# Reading mutations in a minibinder for a cell wall ligase

The target is UDP-N-acetylmuramoyl-L-alanyl-D-glutamate--2,6-diaminopimelate ligase from a bioreactor metagenome, possibly just one domain of it. Enzymes of this family help build the bacterial cell wall.

Target sequence: MLKAKPMVVIDGAHNIDGIKSLKNSISTYFKYNKFILIMGILSDKQVDDMVKVITPEASNIITVTPPSYRAENSSGLVEIIKKYNPNCEAIENYKEAYGKALSYANENDLILICGSLYMVGEMRKVVRNQ

The starting binder, 86 residues long: HISTKEIMEELKALLEQLEAEDDEEDDDFPGLEFQSPPASDDDDVIAKLKFRDGNIVIMITVDVKKEDVEEFKPLLKPFLKIILKN

A model of the two together, with the target as the first chain:
């Protein structure tokens, strides 16, 4: 009863330099057909720039809210992302967000989770329990 | 309220304690790689930590000033343990 799992990349990138480095890393060092993005970031002036860098090539985007008082809420982030990619939805529950990302992904695809150090540990637990 | 400097001192103390206890054992970070990216246009150095856990690749970017990099490197494993323990 083995099922092939997509590669899951969890990155704590939280600023424009980190997001640019992440984009270069996934395009250079990982082989995949398409990628599904789960994104939760803190509210700051770089949000639009970060979204512009990473979201246009994602096949589907799911926004979450990191556990921080500075978090951009997931619905507000959807509005920012839709300027660059219409395939975006907000799902606050991390397990449901990952389950939705899995529903979009095949074994040759990549699930990318990024935007905040605050959610890395929580998302690692979610992915491991699937 | 704790300053950034005080937080770093607390992490160093935790790191020394953690290294003494599980130095030779598997510490949940198989395949850990430290990646010091080339200097960017700003003064901060972005250190990228990469490790694999089955089909999961975890990458953590840490913004550390160039003068602090050598002091921060030995803190990376225990720092990851703190972040990922939750």
């Amino acid at each position: 009863m083995l099922k092939a799992k997509p590669m899951v990349v969890i990155d704590g990138a939280h600023n424009i330099d980190g997001i640019k480095s992440l984009k270069n890393s996934i395009s250079t060092y990982f082989k995949y057909n398409k990628f599904i993005l789960i994104m939760g970031i803190l509210s700051d002036k770089q949000v639009d720039d970060m979204v512009k860098v990473i979201t246009p090539e994602a096949s589907n985007i799911i926004t979450v809210t990191p556990p921080s008082y500075r978090a951009e809420n997931s619905s507000g982030l959807v509005e920012i992302i839709k300027k660059y990619n219409p395939n975006c939805e907000a799902i606050e529950n991390y397990k449901e967000a990952y389950g939705k990302a899995l529903s979009y992904a095949n074994e040759n695809d990549l699930i990318l989770i990024c935007g905040s150090l605050y959610m890395v540990g929580e998302m690692r637990k979610v992915v491991r329990n699937q | 309220h704790i300053s950034t400097k005080e937080i770093m001192e607390e992490l160093k103390a935790l790191l020394e304690q953690l290294e003494a206890e599980d130095d030779e054992e598997d510490d949940d970070f198989p395949g850990l790689e430290f990646q010091s990216p080339p200097a960017s246009d700003d003064d901060d150095v972005i250190a990228k930590l990469k490790f694999r856990d089955g089909n999961i690749v975890i990458m953590i970017t840490v913004d550390v000033k160039k003068e602090d990099v050598e002091e921060f490197k030995p803190l990376l494993k225990p720092f990851l343990k703190i972040i990922l323990k939750n």

The target's site includes a strand (M7 to D11), the loop after it, and helices bearing D17, S21, L117 and R124. The binder's third strand pairs with the target's strand through backbone hydrogen bonds at binder residues 57 and 59.

All structures and outcomes here are a model's predictions, plausible but untested by experiment. Each variant is built on the best design so far and compared with it, and its mutations carry forward only if it does better. Mutations always refer to the binder.

## D42Y + D53E + M59K + I60Y

Binder D42 has no steady contact, while D53 forms salt bridges with target R124 and R128. M59 pairs with the target's strand and rests against its D11 and F30, and I60 touches its L117. Does this set improve or worsen predicted binding?

It worsens it, and the model cannot place the binder reliably. A charge at 59 or a bulky ring at 60 may suit these partly nonpolar surroundings poorly, but the effects cannot be separated.

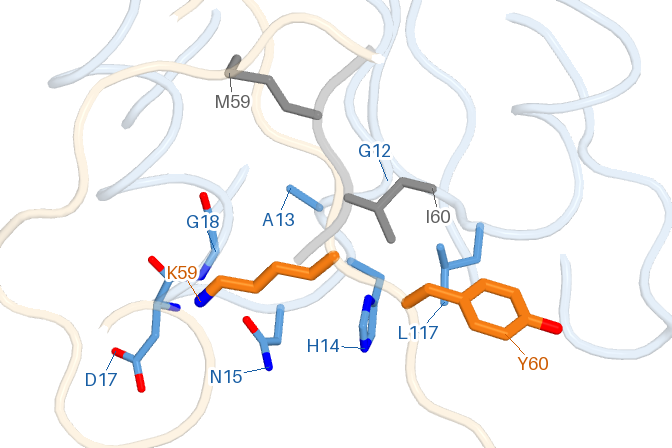
M59K + I60Y overlaid on the earlier pose near target G12, H14 and L117, with old side chains gray, new ones orange and target residues blue. Throughout, dashed lines are the polar contacts of just the one model drawn; the text follows the consensus of the predictions, so the two can differ.

## V57I + I58L

Binder V57 pairs with target V8 and I10 and leans on F30, while I58 lies against target I10 and R124. Would these mutations weaken or strengthen the modelled grip?

They weaken it, leaving the pose uncertain. Both preserve hydrophobic character, and the contacts offer no explanation.

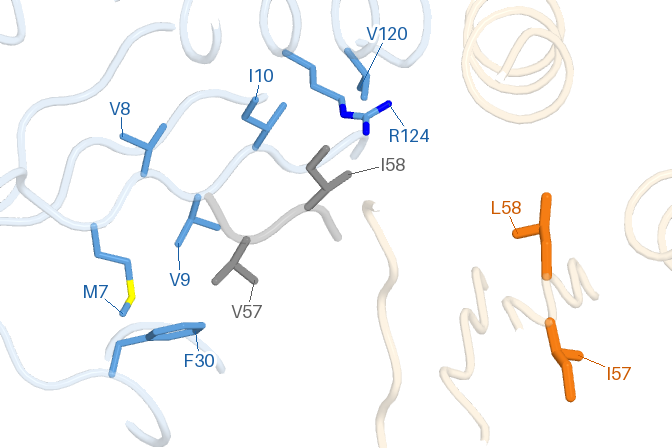
V57I + I58L overlaid on the earlier pose near target V8, I10, F30 and R124.

## T61S

Binder T61 only grazes target D11, H14 and G18. Does T61S make a better binder in the prediction?

No, a worse one, with no dependable pose. Serine keeps the hydroxyl and sheds a methyl, and such light contacts do not explain the loss.

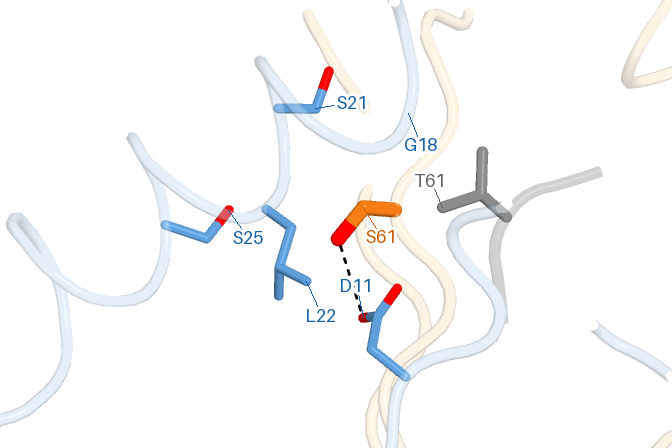
T61S near target D11, G18 and S21.

## I58L

Here the isoleucine against target I10 and R124 changes alone. If we make I58L, do we lose predicted affinity?

Yes, it falls, and the binder's placement becomes unclear. Leucine is the same size but branches farther from the backbone, which may matter in this particular background.

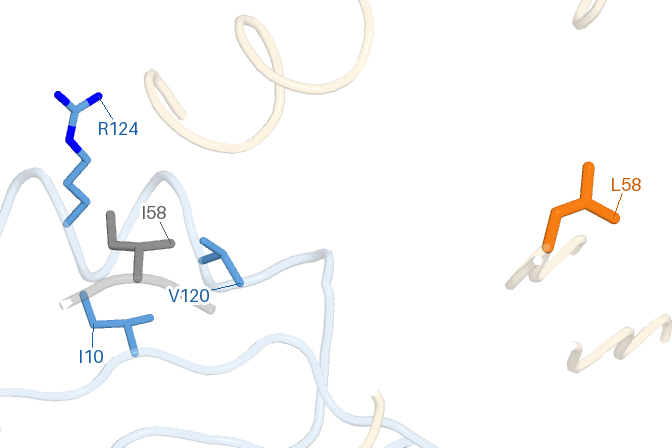
I58L overlaid on the earlier pose near target I10, V120 and R124.

## I58A + D63E + I83E

Binder I58 meets target I10 and R124, D63 hydrogen-bonds to target N15, and I83 brushes target G121. Going by the model, would you keep this variant or drop it?

Drop it; predicted binding suffers and no convincing complex emerges. Giving up two large hydrophobic side chains could cost packing, though no single mutation can be blamed.

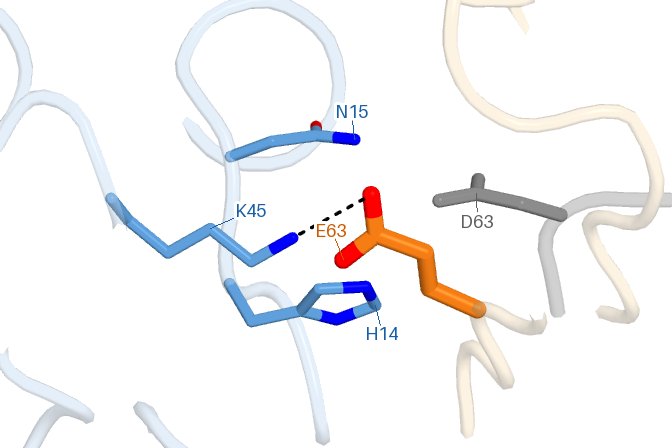
D63E near target H14, N15 and K45.

## D42E + L84S + N86R

Binder D42 makes no lasting contact, L84 rests on target R124, and the backbone of N86 hydrogen-bonds to target K125. Is modelled binding improved or worsened?

Worsened, with the docking left in doubt. Serine offers less surface to R124, and a new arginine may be unwelcome beside these positive target residues.

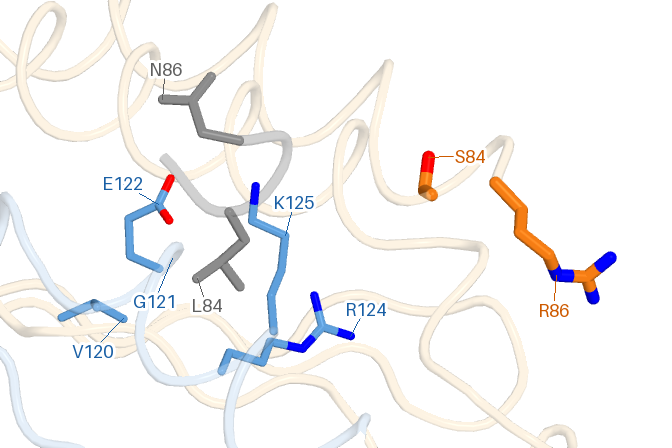
L84S + N86R overlaid on the earlier pose near target G121, R124 and K125.

## K50D + I56H + D63S + L84P

Binder K50 skims target F30, and I56 nestles against target I10, V127 and R128. D63 bonds to target N15, and L84 touches target R124. Should we expect a weaker grip or a stronger one?

A weaker one, and the model settles on no pose. Plausible causes include polar histidine on a greasy patch and proline disturbing a helix.

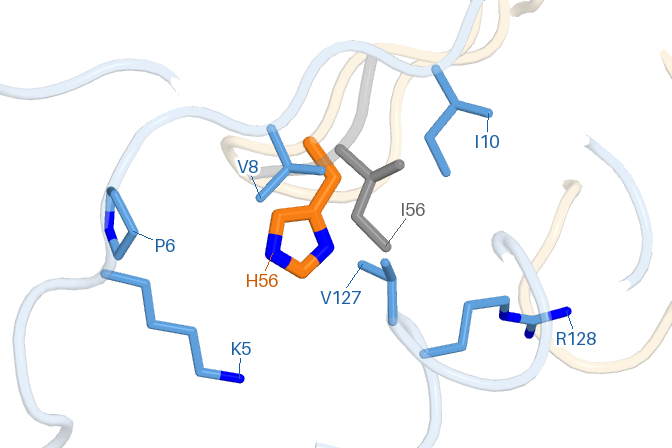
I56H near target V8, I10, V127 and R128.

## I60F

Binder I60 sits against target L117. Is the phenylalanine version predicted to be a better binder?

No, a worse one, lacking a trustworthy pose. Tyrosine here also belonged to a losing variant, so the space may not accommodate an aromatic ring.

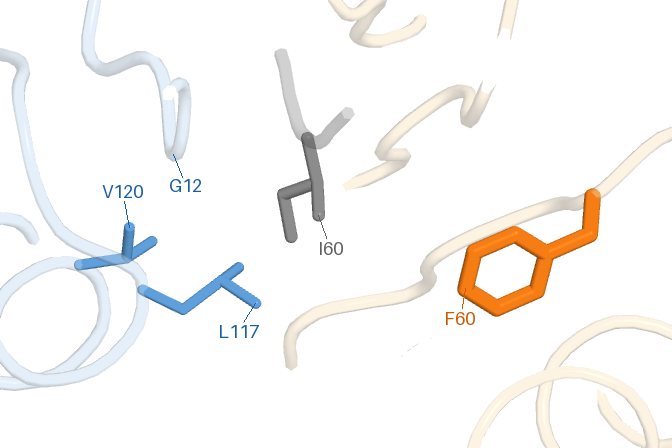
I60F overlaid on the earlier pose near target G12, L117 and V120.

## D28E + I58L + K81E

Binder D28 and K81 have no regular target partners, while I58 contacts target I10 and R124. Do these mutations cost computed affinity?

Yes, and the pose is again unresolved. The two glutamates evidently do not offset I58L in this setting.

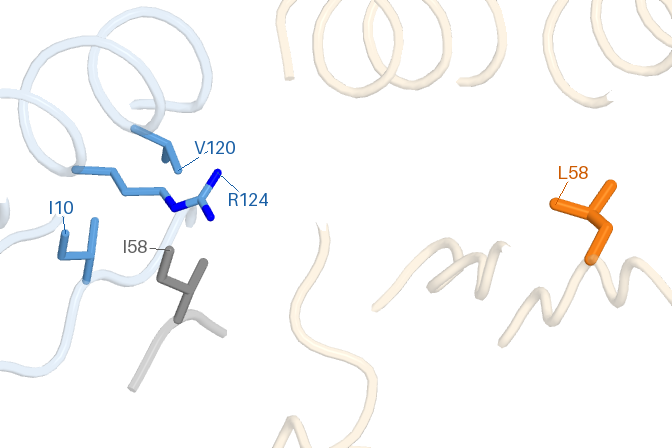
I58L overlaid on the earlier pose beside target I10, V120 and R124.

## I58L + N86Q

This pair alters binder I58, against target I10 and R124, and N86, whose backbone bonds to target K125. Would you keep it or drop it?

Drop it; binding is predicted to suffer, with no secure placement. Glutamine can make the same backbone bond, so it has little obvious to add.

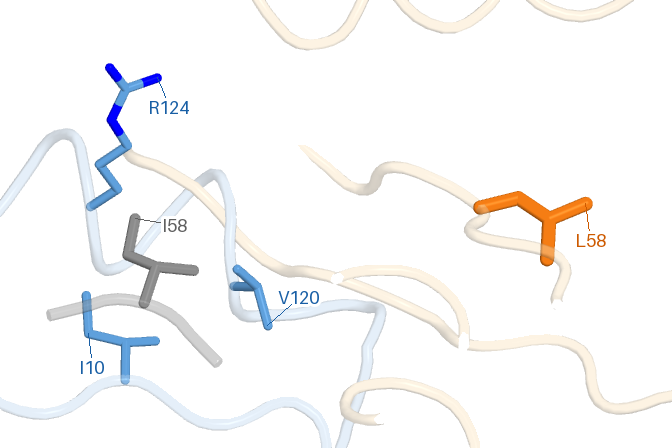
I58L overlaid on the earlier pose by target I10, V120 and R124.

## P37V + D53E + V57I + I58L

Binder P37 has no steady contact, and D53 bridges to target R124 and R128. V57 and I58 lie along the target's strand, touching its F30 and R124 respectively. Does the combination improve or worsen predicted binding?

It improves it, so all four mutations carry forward. I57 retains the backbone pairing and packs against target M7, V9 and F30. L58 keeps its predecessor's partners, and E53 bridges only to R124. Binder M59 gains target V9, and T61 engages target D11 and G18, while D63 loses its bond to N15.

Since V57I + I58L loses by itself, P37V, D53E or both appear to make the difference. V37 has no steady target contact, but valine suits a strand better than proline and may support the binder's fold.

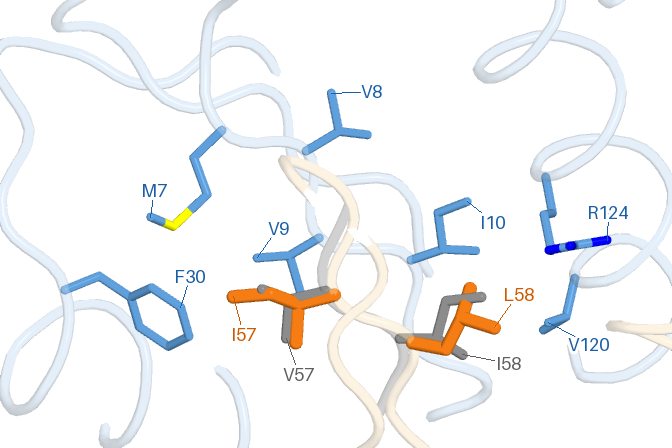
V57I + I58L near target M7, V9, I10, F30 and R124.

## D63G

Binder D63 now presses against target D17, placing like charges together. Does D63G weaken or strengthen the predicted grip?

It strengthens it and is retained. The G63 backbone hydrogen-bonds to target N15. Binder I2 gains contact with target D44, and L11 with target L117, although binder D44 now sits near target D17. Glycine probably relieves repulsion and lets the backbone approach the loop. The earlier serine here came with other mutations, so it does not test whether removing the charge is enough.

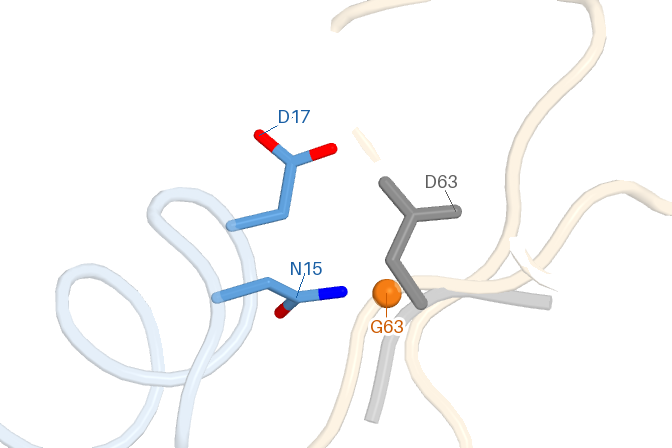
D63G near target N15 and D17.

## E10L + I56V + L58Y

Binder E10 forms a salt bridge with target R70. I56 touches target I10, V127 and R128, and L58 touches target I10 and R124. Does this set make a better modelled binder?

No, a far worse one. L10 finds no steady partner, V56 trades target R128 for V8, and Y58 keeps the same neighbours. Binder L14 loses target L117, and I57 loses target V9. The larger tyrosine may displace nearby packing, but it is not tested alone.

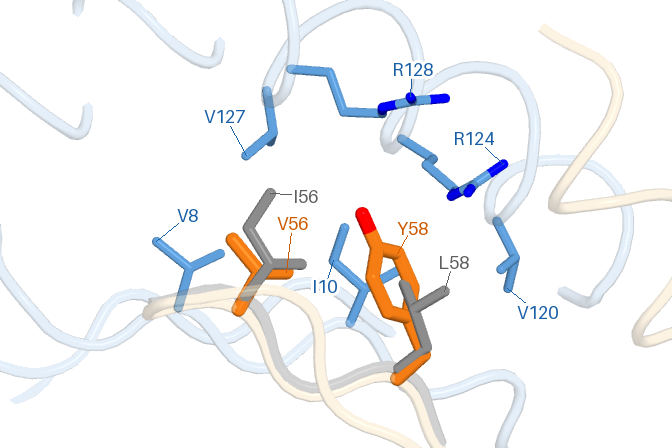
I56V + L58Y near target V8, I10, R124, V127 and R128.

## I46V + T61S

Binder I46 lies on target D17 and S21. T61 now hydrogen-bonds to target D11 and touches G18 and S21. If we trim both, do we lose predicted affinity?

No, we gain it, and both mutations stay. V46 keeps its partners, and S61 holds D11 and G18 while releasing S21. Binder A39 and S40 reach target D17, and V62 reaches target H14, though L11 loses L117. Smaller side chains may let the sheet settle closer to the target's helix. T61S alone hurts the starting design, so its value seems to depend on its surroundings.

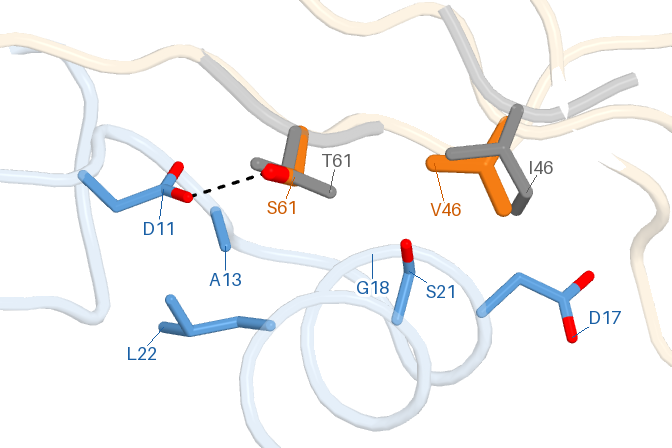
I46V + T61S near target D11, D17, G18 and S21.

## I7L + L14Q + A39R

Binder I7 touches target H14, binder L14 covers target L117 and Y118, and A39 meets target D17. Is this a variant to keep or drop?

Drop it; modelled binding suffers. L7 adds target Y118, but Q14 has no steady contact. R39 lies against target K20 instead of D17, and binder S40 loses its bond to D17. Removing a leucine from the hydrophobic patch is a likely cost.

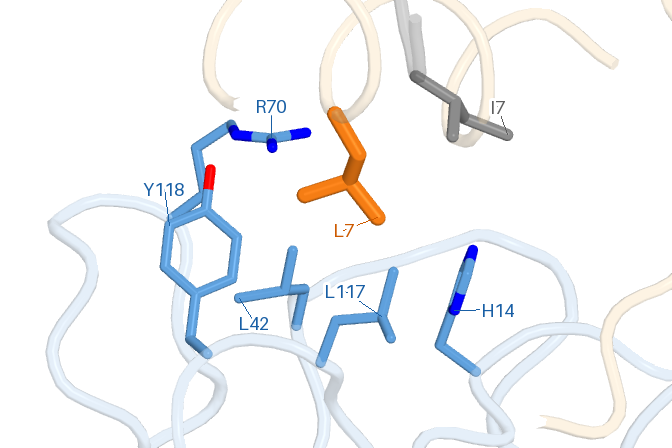
I7L, with the old binder overlaid on the new pose, near target H14, L117 and Y118.

## I57P + I60N + I83L

Binder I57 pairs with the target's strand, and I60 touches target L117. I83 now packs against target V120 and G121, with a backbone bond to R124. Do these mutations improve or worsen computed binding?

They worsen it greatly, and no credible pose remains. Proline lacks the backbone NH that pairing at 57 uses, and asparagine is a poor match for L117. Either could contribute.

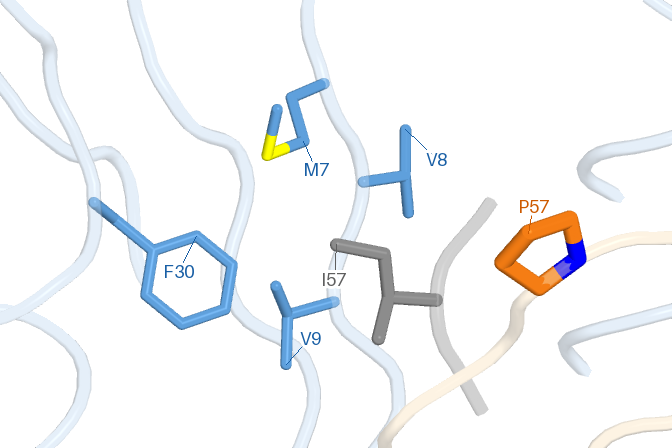
I57P overlaid on the earlier pose near target M7, V8, V9 and F30.

## E10V + D44M + P78E

Binder E10 bridges to target R70, binder D44 sits near the like-charged target D17, and P78 has no steady contact. Is the expected grip weaker or stronger?

Stronger, and the set carries forward. V10 packs on target Y118, M44 just grazes D17, and E78 has no steady partner. Binder L11 regains target L117. Less repulsion and more hydrophobic contact probably outweigh the lost salt bridge. Unlike valine, the earlier leucine at 10 finds no partner, though its accompanying mutations differ.

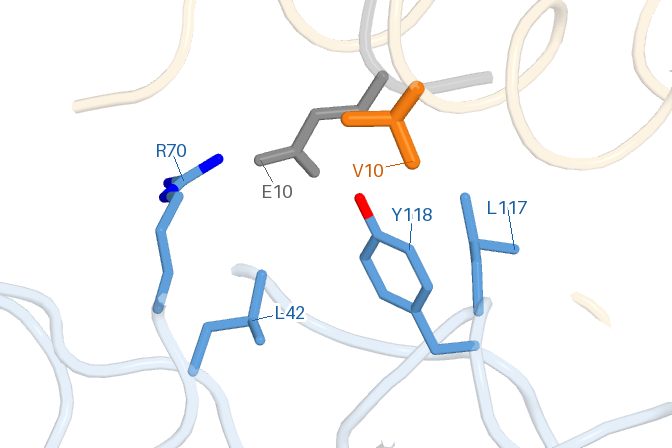
E10V near target R70, L117 and Y118.

## N55P + L80A + I82V

Binder N55 touches target K5 and hydrogen-bonds to the backbone of P6 and V8. L80 and I82 have no lasting target contacts. Does the model consider this a better binder?

Yes, and the mutations are kept. P55 retains only the backbone bond to V8, which it can accept through its carbonyl. Binder M59 gains packing on target F30, but L58 loses target I10 and R124, and F79 loses L117. These contacts do not explain the gain, although proline may stiffen the loop before the pairing strand.

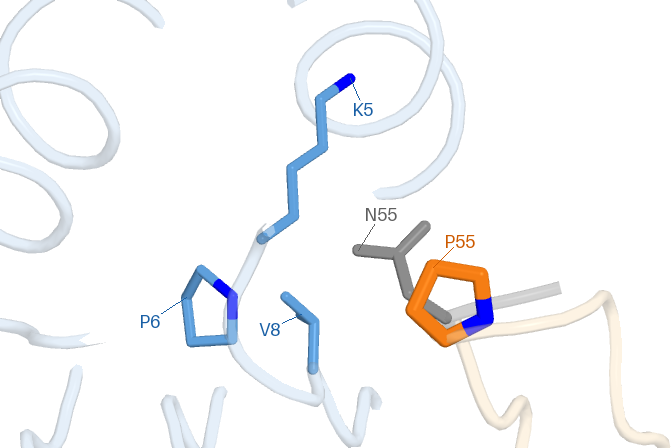
N55P near target K5, P6 and V8.

## E53K + S61N + V62N

Binder E53 now bridges to target R124 and R128. S61 bonds to target D11 and touches G18, and V62 rests on target H14. Would these mutations cost predicted affinity?

Yes, it falls steeply, and the model cannot dock the binder with confidence. Lysine would face two positive arginines, and asparagine may crowd position 61, though neither is isolated.

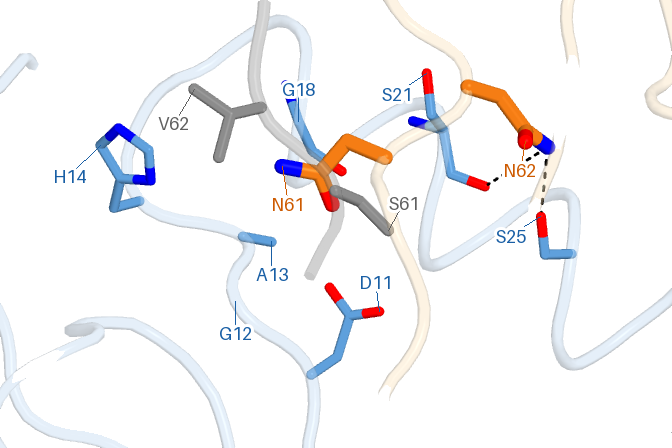
S61N + V62N near target D11, H14 and G18.

## The resulting design

The best design overall is the N55P + L80A + I82V variant, which also carries P37V + D53E + V57I + I58L, D63G, I46V + T61S and E10V + D44M + P78E. It is predicted to bind far better than the start, with a confidently modelled interface.

Final sequence: HISTKEIMEVLKALLEQLEAEDDEEDDDFPGLEFQSVPASDDDMVVAKLKFREGPIILMISVGVKKEDVEEFKPLLKEFAKVILKN

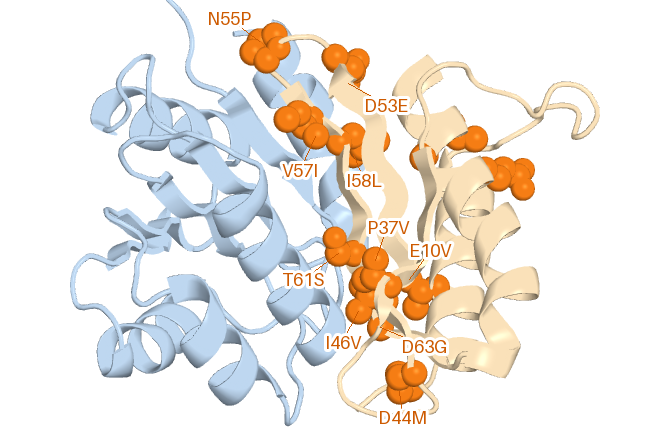
The whole final complex, with the target pale blue, the binder pale orange and side chains that differ from the start as orange spheres.

## What this target wants

The predictions favor a binder strand that pairs with target V8, I10 and G12 through the backbone of residues 55, 57 and 59. Hydrophobic side chains at 56, 57, 59 and 60 cover target V127, V9, F30 and L117. Binder V10, L11 and L14 cover the target's L117 and Y118 patch, while I83 and L84 lie against its helix from V120 to R124.

Around target D11, N15 and D17, the model prefers small residues: serine at 61, glycine at 63, valine at 46 and alanine at 39. An acid at 53 suits target R124 and R128, and binder K48 hydrogen-bonds to target S21 and S25.

The predictions argue against acids beside target D17 and an aromatic ring at 60. Less certainly, they disfavor proline at 57, tyrosine at 58, a positive charge at 53 and polar replacements on the hydrophobic patches. Most of these preferences come from grouped mutations, and even conservative ones such as I58L and T61S appear in both winning and losing variants, so judge each in the design that carries it.